# Reading a minibinder interface, one mutation at a time

The starting design is a helical minibinder of 72 residues, and the prediction finds no settled way for it to sit on its target, a DUF1877 domain-containing protein from Oscillospiraceae. All structures and outcomes described here are computed, and none has been measured in an experiment.

Target sequence: MSCLGVLFAVPEDVVRKLGDMPLEERPGYISEELEDEYFEEYPERTYELDKSWDAMHRLLTDGTLCFGGEGPLAKAVLGGEVLYFDDDHDDYIITAKTPDEVRKVYEALLGLEDSDIKRRYFAIPADEYEDKGEEDFEYTLEYLQDSLSFWRYAAEHGLWVLFTADQ

Starting binder sequence: RRSREEFSPRERELLSEFERIPLKYFGGFLRELREERGGRRFTLDEAFELYEENRERFARFVRDVKEGRRSQ

The predicted pose of the binder on its target:
Amino acid sequence: MSCLGVLFAVPEDVVRKLGDMPLEERPGYISEELEDEYFEEYPERTYELDKSWDAMHRLLTDGTLCFGGEGPLAKAVLGGEVLYFDDDHDDYIITAKTPDEVRKVYEALLGLEDSDIKRRYFAIPADEYEDKGEEDFEYTLEYLQDSLSFWRYAAEHGLWVLFTADQ
Amino acid sequence: RRSREEFSPRERELLSEFERIPLKYFGGFLRELREERGGRRFTLDEAFELYEENRERFARFVRDVKEGRRSQ
Repeated sequence: MSCLGVLFAVPEDVVRKLGDMPLEERPGYISEELEDEYFEEYPERTYELDKSWDAMHRLLTDGTLCFGGEGPLAKAVLGGEVLYFDDDHDDYIITAKTPDEVRKVYEALLGLEDSDIKRRYFAIPADEYEDKGEEDFEYTLEYLQDSLSFWRYAAEHGLWVLFTADQ
Repeated sequence: RRSREEFSPRERELLSEFERIPLKYFGGFLRELREERGGRRFTLDEAFELYEENRERFARFVRDVKEGRRSQ
């Protein structure tokens, strides 16, 4: 199943609206309303992670996909407040990071050198991540490096960040 | 194990920022608990409270899945 991640840099009222709506409506709000508006009118407030979010979260943390965790790197993808998770066949995810968390994520990402990222990637257990390899590393690295302008924008504007994925 | 109800709403929020819940096994675990309780879907707050209250059971679930004794 294709599993595509997206980051959105949003004002607090978007997060409150999302948290106030019924759980089942949240994925539709993201895909049908937020994406349409932001992709067209606010492209700097979106960043498509494609499939890179899986390995990205692993390399920024302990090699596993977990909600939560300590430190700012855990909040670049899955970390933060969980706003959607479904234990049925419809595996959608939404997490939210506060503006303070966003600023700390940006600062932490700036502190990573390419050699650190490579070391972390190849430390991912191969039996936990089937796509592990040089081509997937280069793909993941490019997405991570290219995300820095998004994180800078969100941090500088005091915005929240939503991570979304269809898992 | 410690109940999340022993903390204020703000303290519970801070604790959840530091808790790690493995995504790979969490869905299957919640599905098993839901079936035991008549099939009603949990709210997010209920799901995380159940995880916190049942951490040893979750650890056993994970071990059993890894060792082939249980479906994920």

Each candidate makes one mutation in the running best, initially the starting design, and is compared with it. Mutated positions always belong to the binder.

## T43→Y

What happens when a loop threonine becomes a tyrosine? Predicted binding is stronger. The previously unplaced binder takes up a defined position, with Y43 resting against target L23. Tyrosine offers this leucine a broad nonpolar face, although removing threonine may matter as much as adding the ring. T43→Y is carried forward.

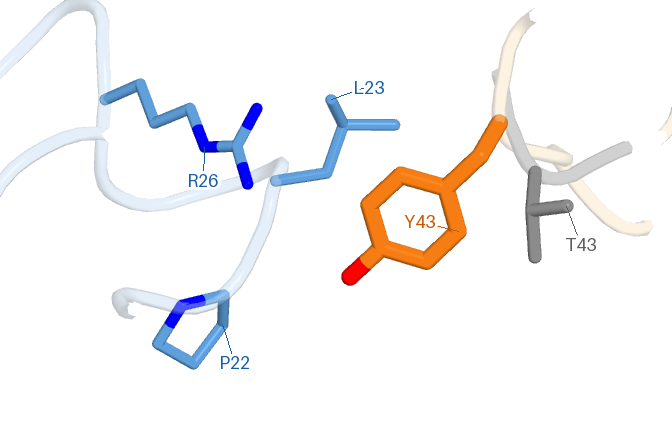
T43→Y beside target P22, L23 and R26, with the old side chain gray, the new one orange and target residues blue. Only one of the repeated predictions is pictured each time, with dashes for its possible hydrogen bonds; the discussion ignores those that don't recur across predictions.

## R20→K

Can lysine stand in for arginine in helix 1? The candidate comes out far behind in the prediction. R20 forms a salt bridge with target D62 and lies against target G69, whereas the lysine variant cannot be placed reliably. Positive charge alone seems insufficient, perhaps because arginine's flat, longer-reaching tip also matters. R20 stays.

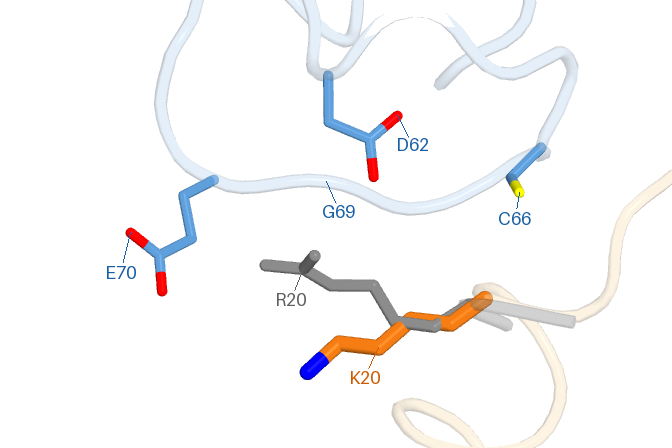
R20→K with target D62, C66, G69 and E70.

## R20→F

How does an aromatic ring fare at the same position? It is expected to reduce affinity. Phenylalanine is flat but cannot pair with the charge of target D62, and the binder again loses its defined position. Together, the two replacements suggest that this spot favors arginine's combination of shape and polarity.

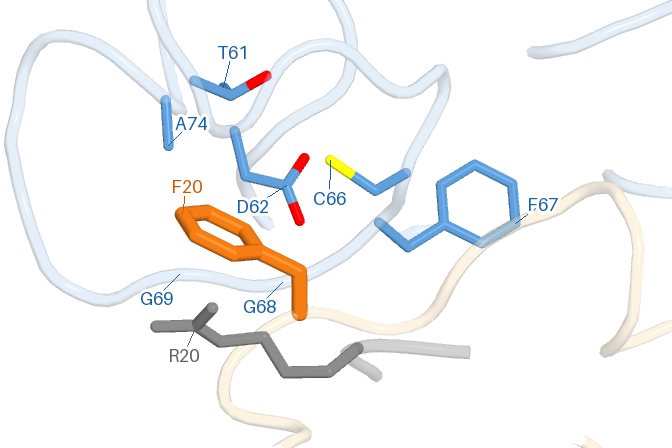
R20→F with target T61, D62, C66, F67, G68, G69 and A74.

## E19→L

Does trading the neighboring glutamate for leucine make a difference? Predicted binding is about the same. E19 hydrogen-bonds to target F67 and G68, backbone to backbone, and leucine preserves those bonds while adding contact with F67. Bonds made by the main chain can survive a side-chain swap, which probably explains the tolerance. The running best keeps E19.

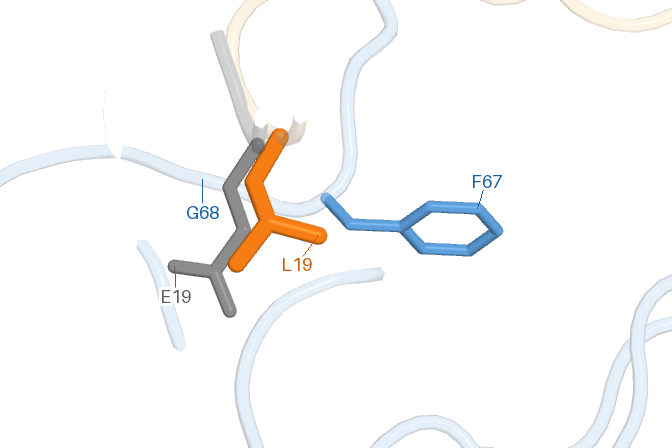
E19→L beside target F67 and G68.

## L23→H

What if the binder's own L23, in helix 2, becomes histidine? The mutation is predicted to be severely damaging. Leucine nestles among target L65, C66, F67 and L78 while its backbone hydrogen-bonds to that of L65. With histidine, no dependable arrangement emerges, plausibly because a polar ring is costly to bury in this greasy patch.

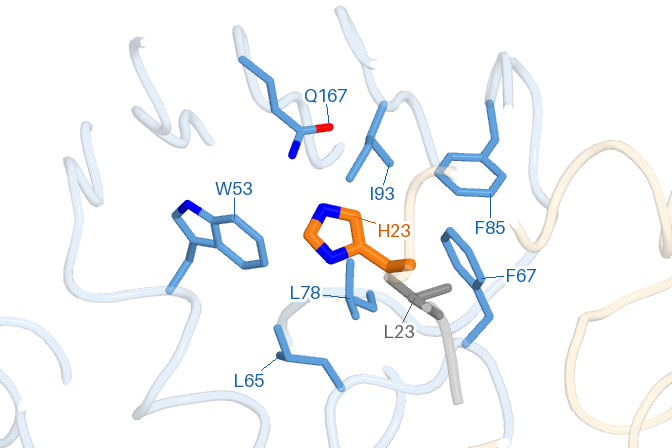
L23→H with target W53, L65, F67, L78, F85, I93 and Q167.

## L23→F

And what if that leucine becomes phenylalanine? Predicted binding is far weaker. The side chain remains hydrophobic, yet leucine's fit against target L65, C66, F67 and L78 gives way to an uncertain placement. The patch appears to select for size and shape as well as nonpolar character, and binder L23 is retained.

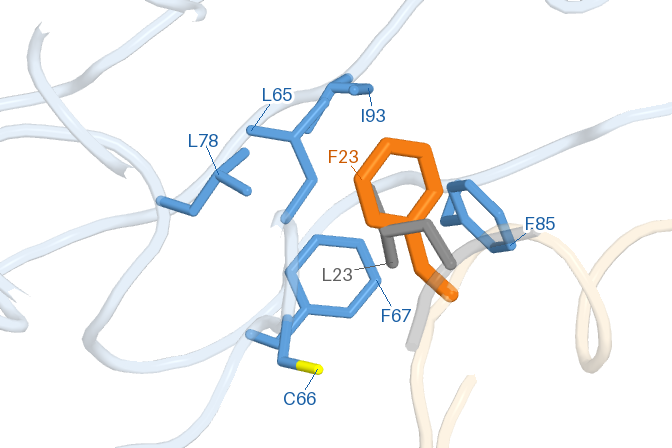
L23→F with target L65, C66, F67, L78, F85 and I93.

## Y43→I

Can isoleucine take over from the loop tyrosine? This is predicted to destabilize the complex. Y43 leans on target L23, but with isoleucine the binder has no clear seat. Like the original threonine, isoleucine branches at its beta carbon, right beside the backbone, which may suit this loop poorly. Y43 stays.

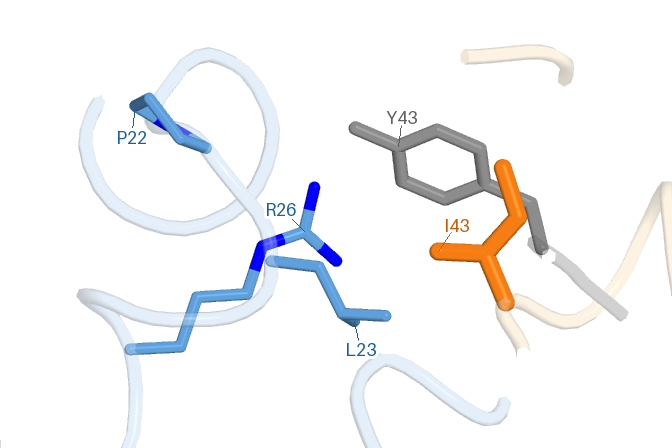
Y43→I beside target P22, L23 and R26.

## F26→L

What follows from shrinking a helix 2 phenylalanine to leucine? The mutation is expected to enhance affinity. F26 touches target F67 and F85, while leucine keeps only F85. Elsewhere, binder L30 now reaches F85 and binder Y43 hydrogen-bonds to the backbone of target L23, though binder R41 loses its salt bridge to target D88.

The smaller side chain may let its neighbors settle more closely onto the target. F26→L joins T43→Y in the running best.

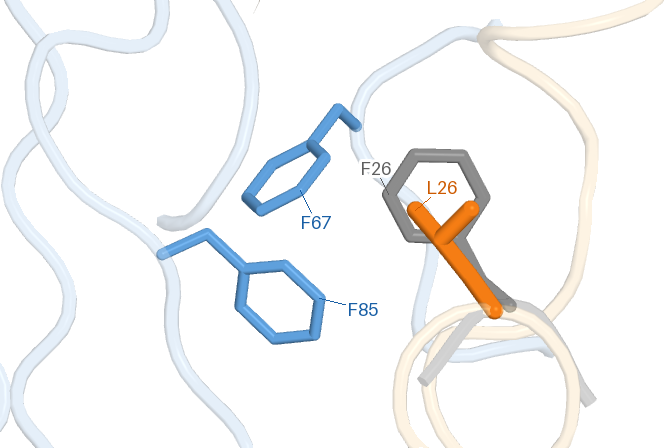
F26→L beside target F67 and F85.

## L44→M

How does methionine compare with leucine in helix 3? It comes out ahead in the prediction. Leucine meets target V82, and methionine holds that contact while extending to target F67. The salt bridge between binder R41 and target D88 also returns. A longer, flexible chain seems well suited to spanning this hydrophobic surface, and L44→M is carried forward.

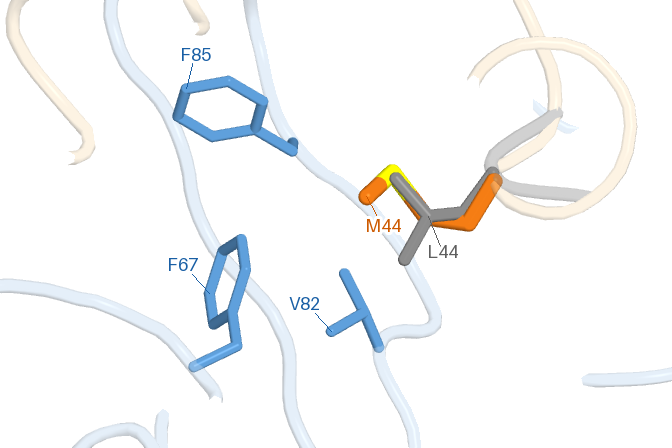
L44→M with target F67, V82 and F85.

## S16→V

Does it matter if a helix 1 serine becomes valine? The swap is predicted to be tolerated, without a gain. Neither residue makes lasting contact with the target, so the added nonpolar surface has no evident partner. Binder R41 loses its bridge to target D88 at no apparent cost. S16 stays.

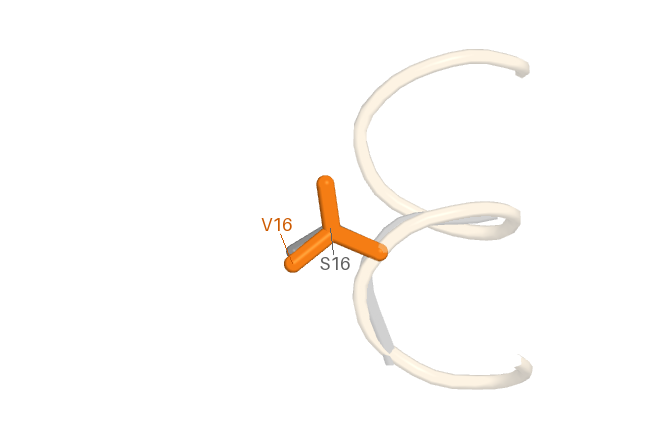
S16→V, with no target residue near enough to draw.

## Y43→S

What happens when the loop tyrosine is cut down to serine? Predicted binding is essentially unchanged. Tyrosine lies against target L23 and hydrogen-bonds to its backbone, while serine only grazes it, so the contacts do not explain the tie.

Avoiding beta branching may count for more here than having a ring. Alternatively, binder L26 and M44, absent when threonine and isoleucine occupy this position, may make the loop less critical. The running best keeps Y43.

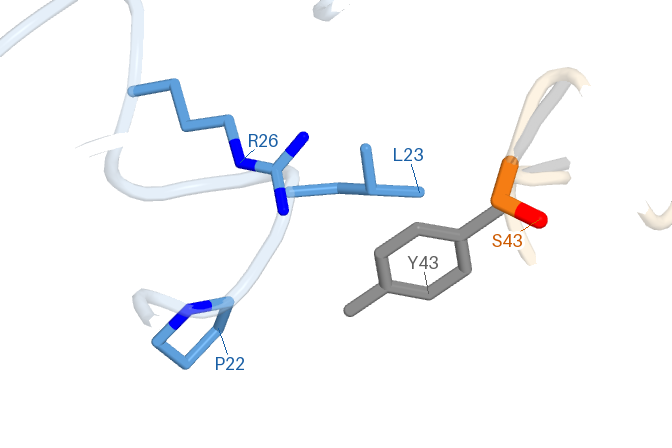
Y43→S beside target P22, L23 and R26.

## L26→I

Is isoleucine interchangeable with its isomer at position 26? Predicted binding is weaker. Both side chains reach target F85, but with isoleucine, binder L30 no longer does. Branching next to the backbone is less comfortable in a helix and may shift the following turn. L26 is retained.

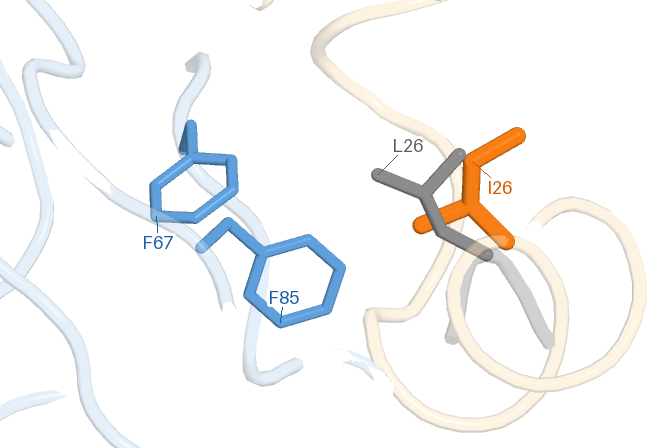
L26→I beside target F67 and F85.

## E52→M

What does replacing a helix 3 glutamate with methionine do? The candidate draws level in the prediction. Neither side chain engages the target consistently, which likely makes the lost charge unimportant. A backbone hydrogen bond appears between binder R31 and target D87 without changing the outcome, and E52 stays.

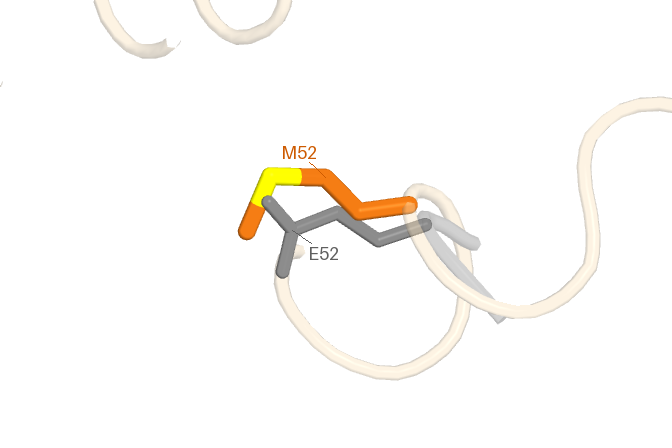
E52→M, with no target residue close enough to show.

## R34→K

Can lysine substitute for arginine in helix 2? The mutation is predicted to be tolerated, leaving affinity about the same. R34 rests on target D87 and forms salt bridges with D87 and D88. Lysine pairs with target D86 and D88 instead, while binder R41 lets go of D88. This acidic loop offers alternative partners, so charge probably matters more than exact shape. R34 is kept.

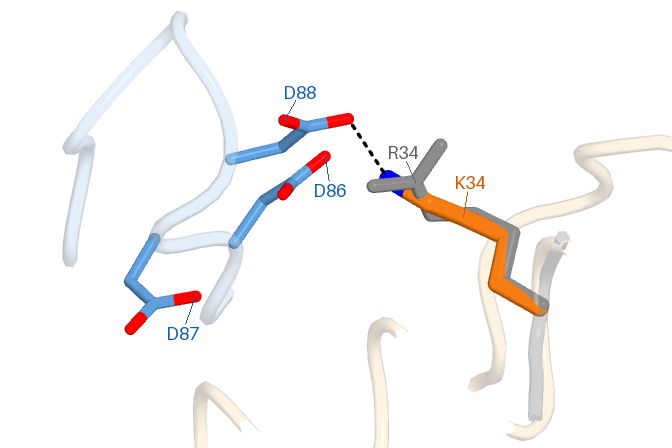
R34→K with target D86, D87 and D88.

## P22→M

How does the binder respond when the proline just before helix 2 becomes methionine? This is expected to reduce affinity sharply. Proline sits against target T64, and without it the binder's placement becomes uncertain. Its ring restricts the backbone and may hold the adjacent binder L23 in position, something flexible methionine is unlikely to do. Proline stays.

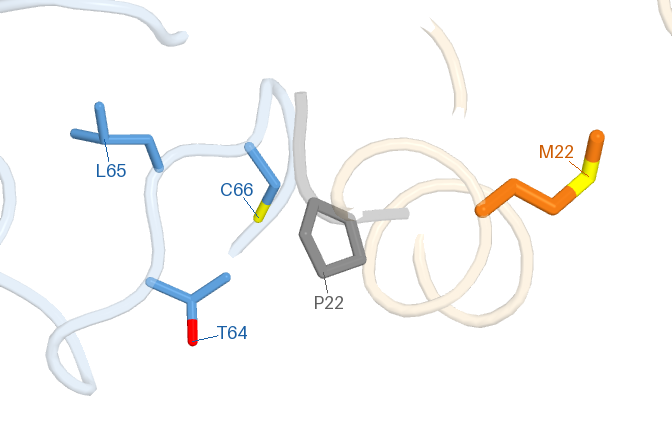
P22→M near target T64, L65 and C66, with the variant overlaid on the earlier design's pose.

## L30→F

What comes of enlarging L30 in helix 2 to phenylalanine? The candidate falls behind in the prediction. Leucine contacts target F85, whereas the ring merely brushes target D87. Binder L26 picks up target F67, but binder R20 slips off target G69. The bulkier side chain apparently cannot use leucine's place against F85, and L30 is retained.

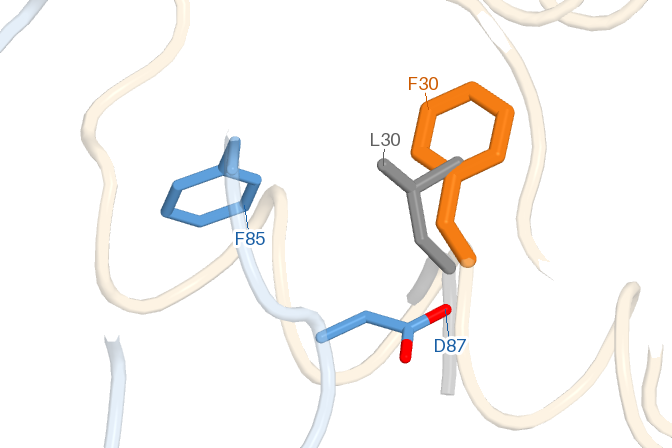
L30→F beside target F85 and D87.

## L26→V

How does the shorter valine do at position 26? It is predicted to destabilize the complex. Valine keeps leucine's contact with target F85, but binder L30 loses its own, just as with isoleucine. Of the residues tried here, only leucine lets L30 share that ring, which may be why the predictions prefer it. L26 stays.

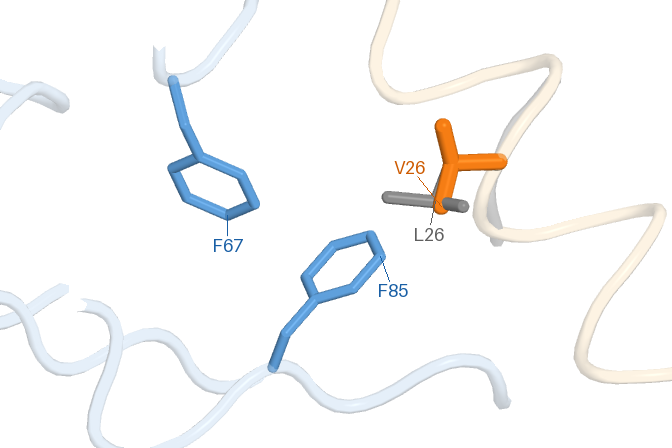
L26→V beside target F67 and F85.

## R1→L

What if the arginine at the binder's N-terminus becomes leucine? Predicted binding is weaker. R1 lies near the similarly charged target R26, and leucine removes that pairing while making only glancing contact with target E81. Relief from repulsion would ordinarily help, so the local contacts do not account for the result. Binder L30 also parts from target F85, which may contribute. R1 is kept.

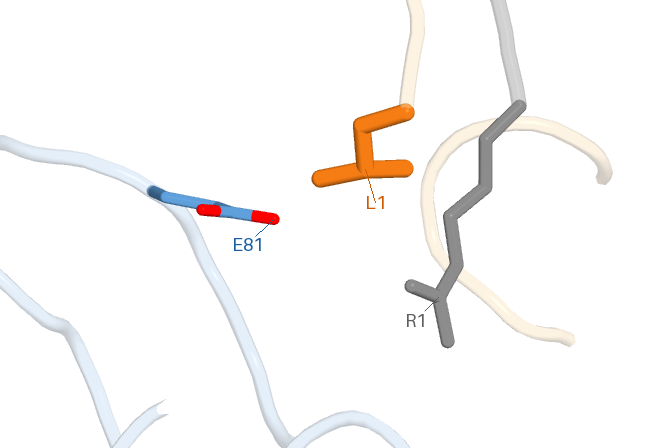
R1→L near target E81, with the old binder overlaid on the new pose.

## F26→L/T43→Y/L44→M

The best design overall carries F26→L/T43→Y/L44→M. It comes out far ahead of the starting design in the prediction, and its interface is modelled with confidence.

Final binder sequence: RRSREEFSPRERELLSEFERIPLKYLGGFLRELREERGGRRFYMDEAFELYEENRERFARFVRDVKEGRRSQ

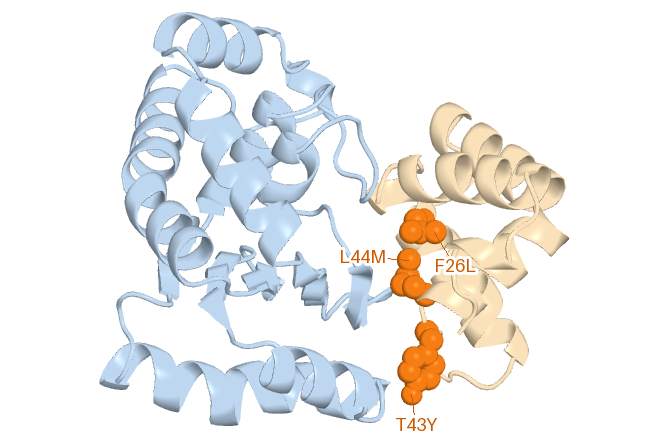
The whole final complex, with the target pale blue, the binder pale orange and side chains that differ from the start as orange spheres.

## What this target wants from a binder

The predictions favor closely fitted, nonaromatic hydrophobic side chains over target L65, F67, L78, V82 and F85. Binder L23 sits at the heart of this patch, L26 and L30 share target F85, and M44 spans target F67 and V82. Avoid phenylalanine at binder positions 23, 26 and 30, histidine at 23, and beta branching at 26.

Along the target loop from T64 to G69, binder E19 and L23 supply backbone hydrogen bonds, and the predictions strongly favor keeping proline at 22 and arginine at 20. In the final design, that arginine lies against target G68 and G69, without its earlier bridge to D62.

Around this core, positive side chains meet acidic ones. Binder K24 pairs with target E128, while binder R31, R34 and R41 engage the target loop from D86 to D88, with lysine also acceptable at 34. At binder position 43, the predictions accept tyrosine or, alongside L26 and M44, serine, and disfavor threonine and isoleucine where tried. Adding hydrophobic side chains away from the interface, at binder positions 16 and 52, brings no predicted benefit.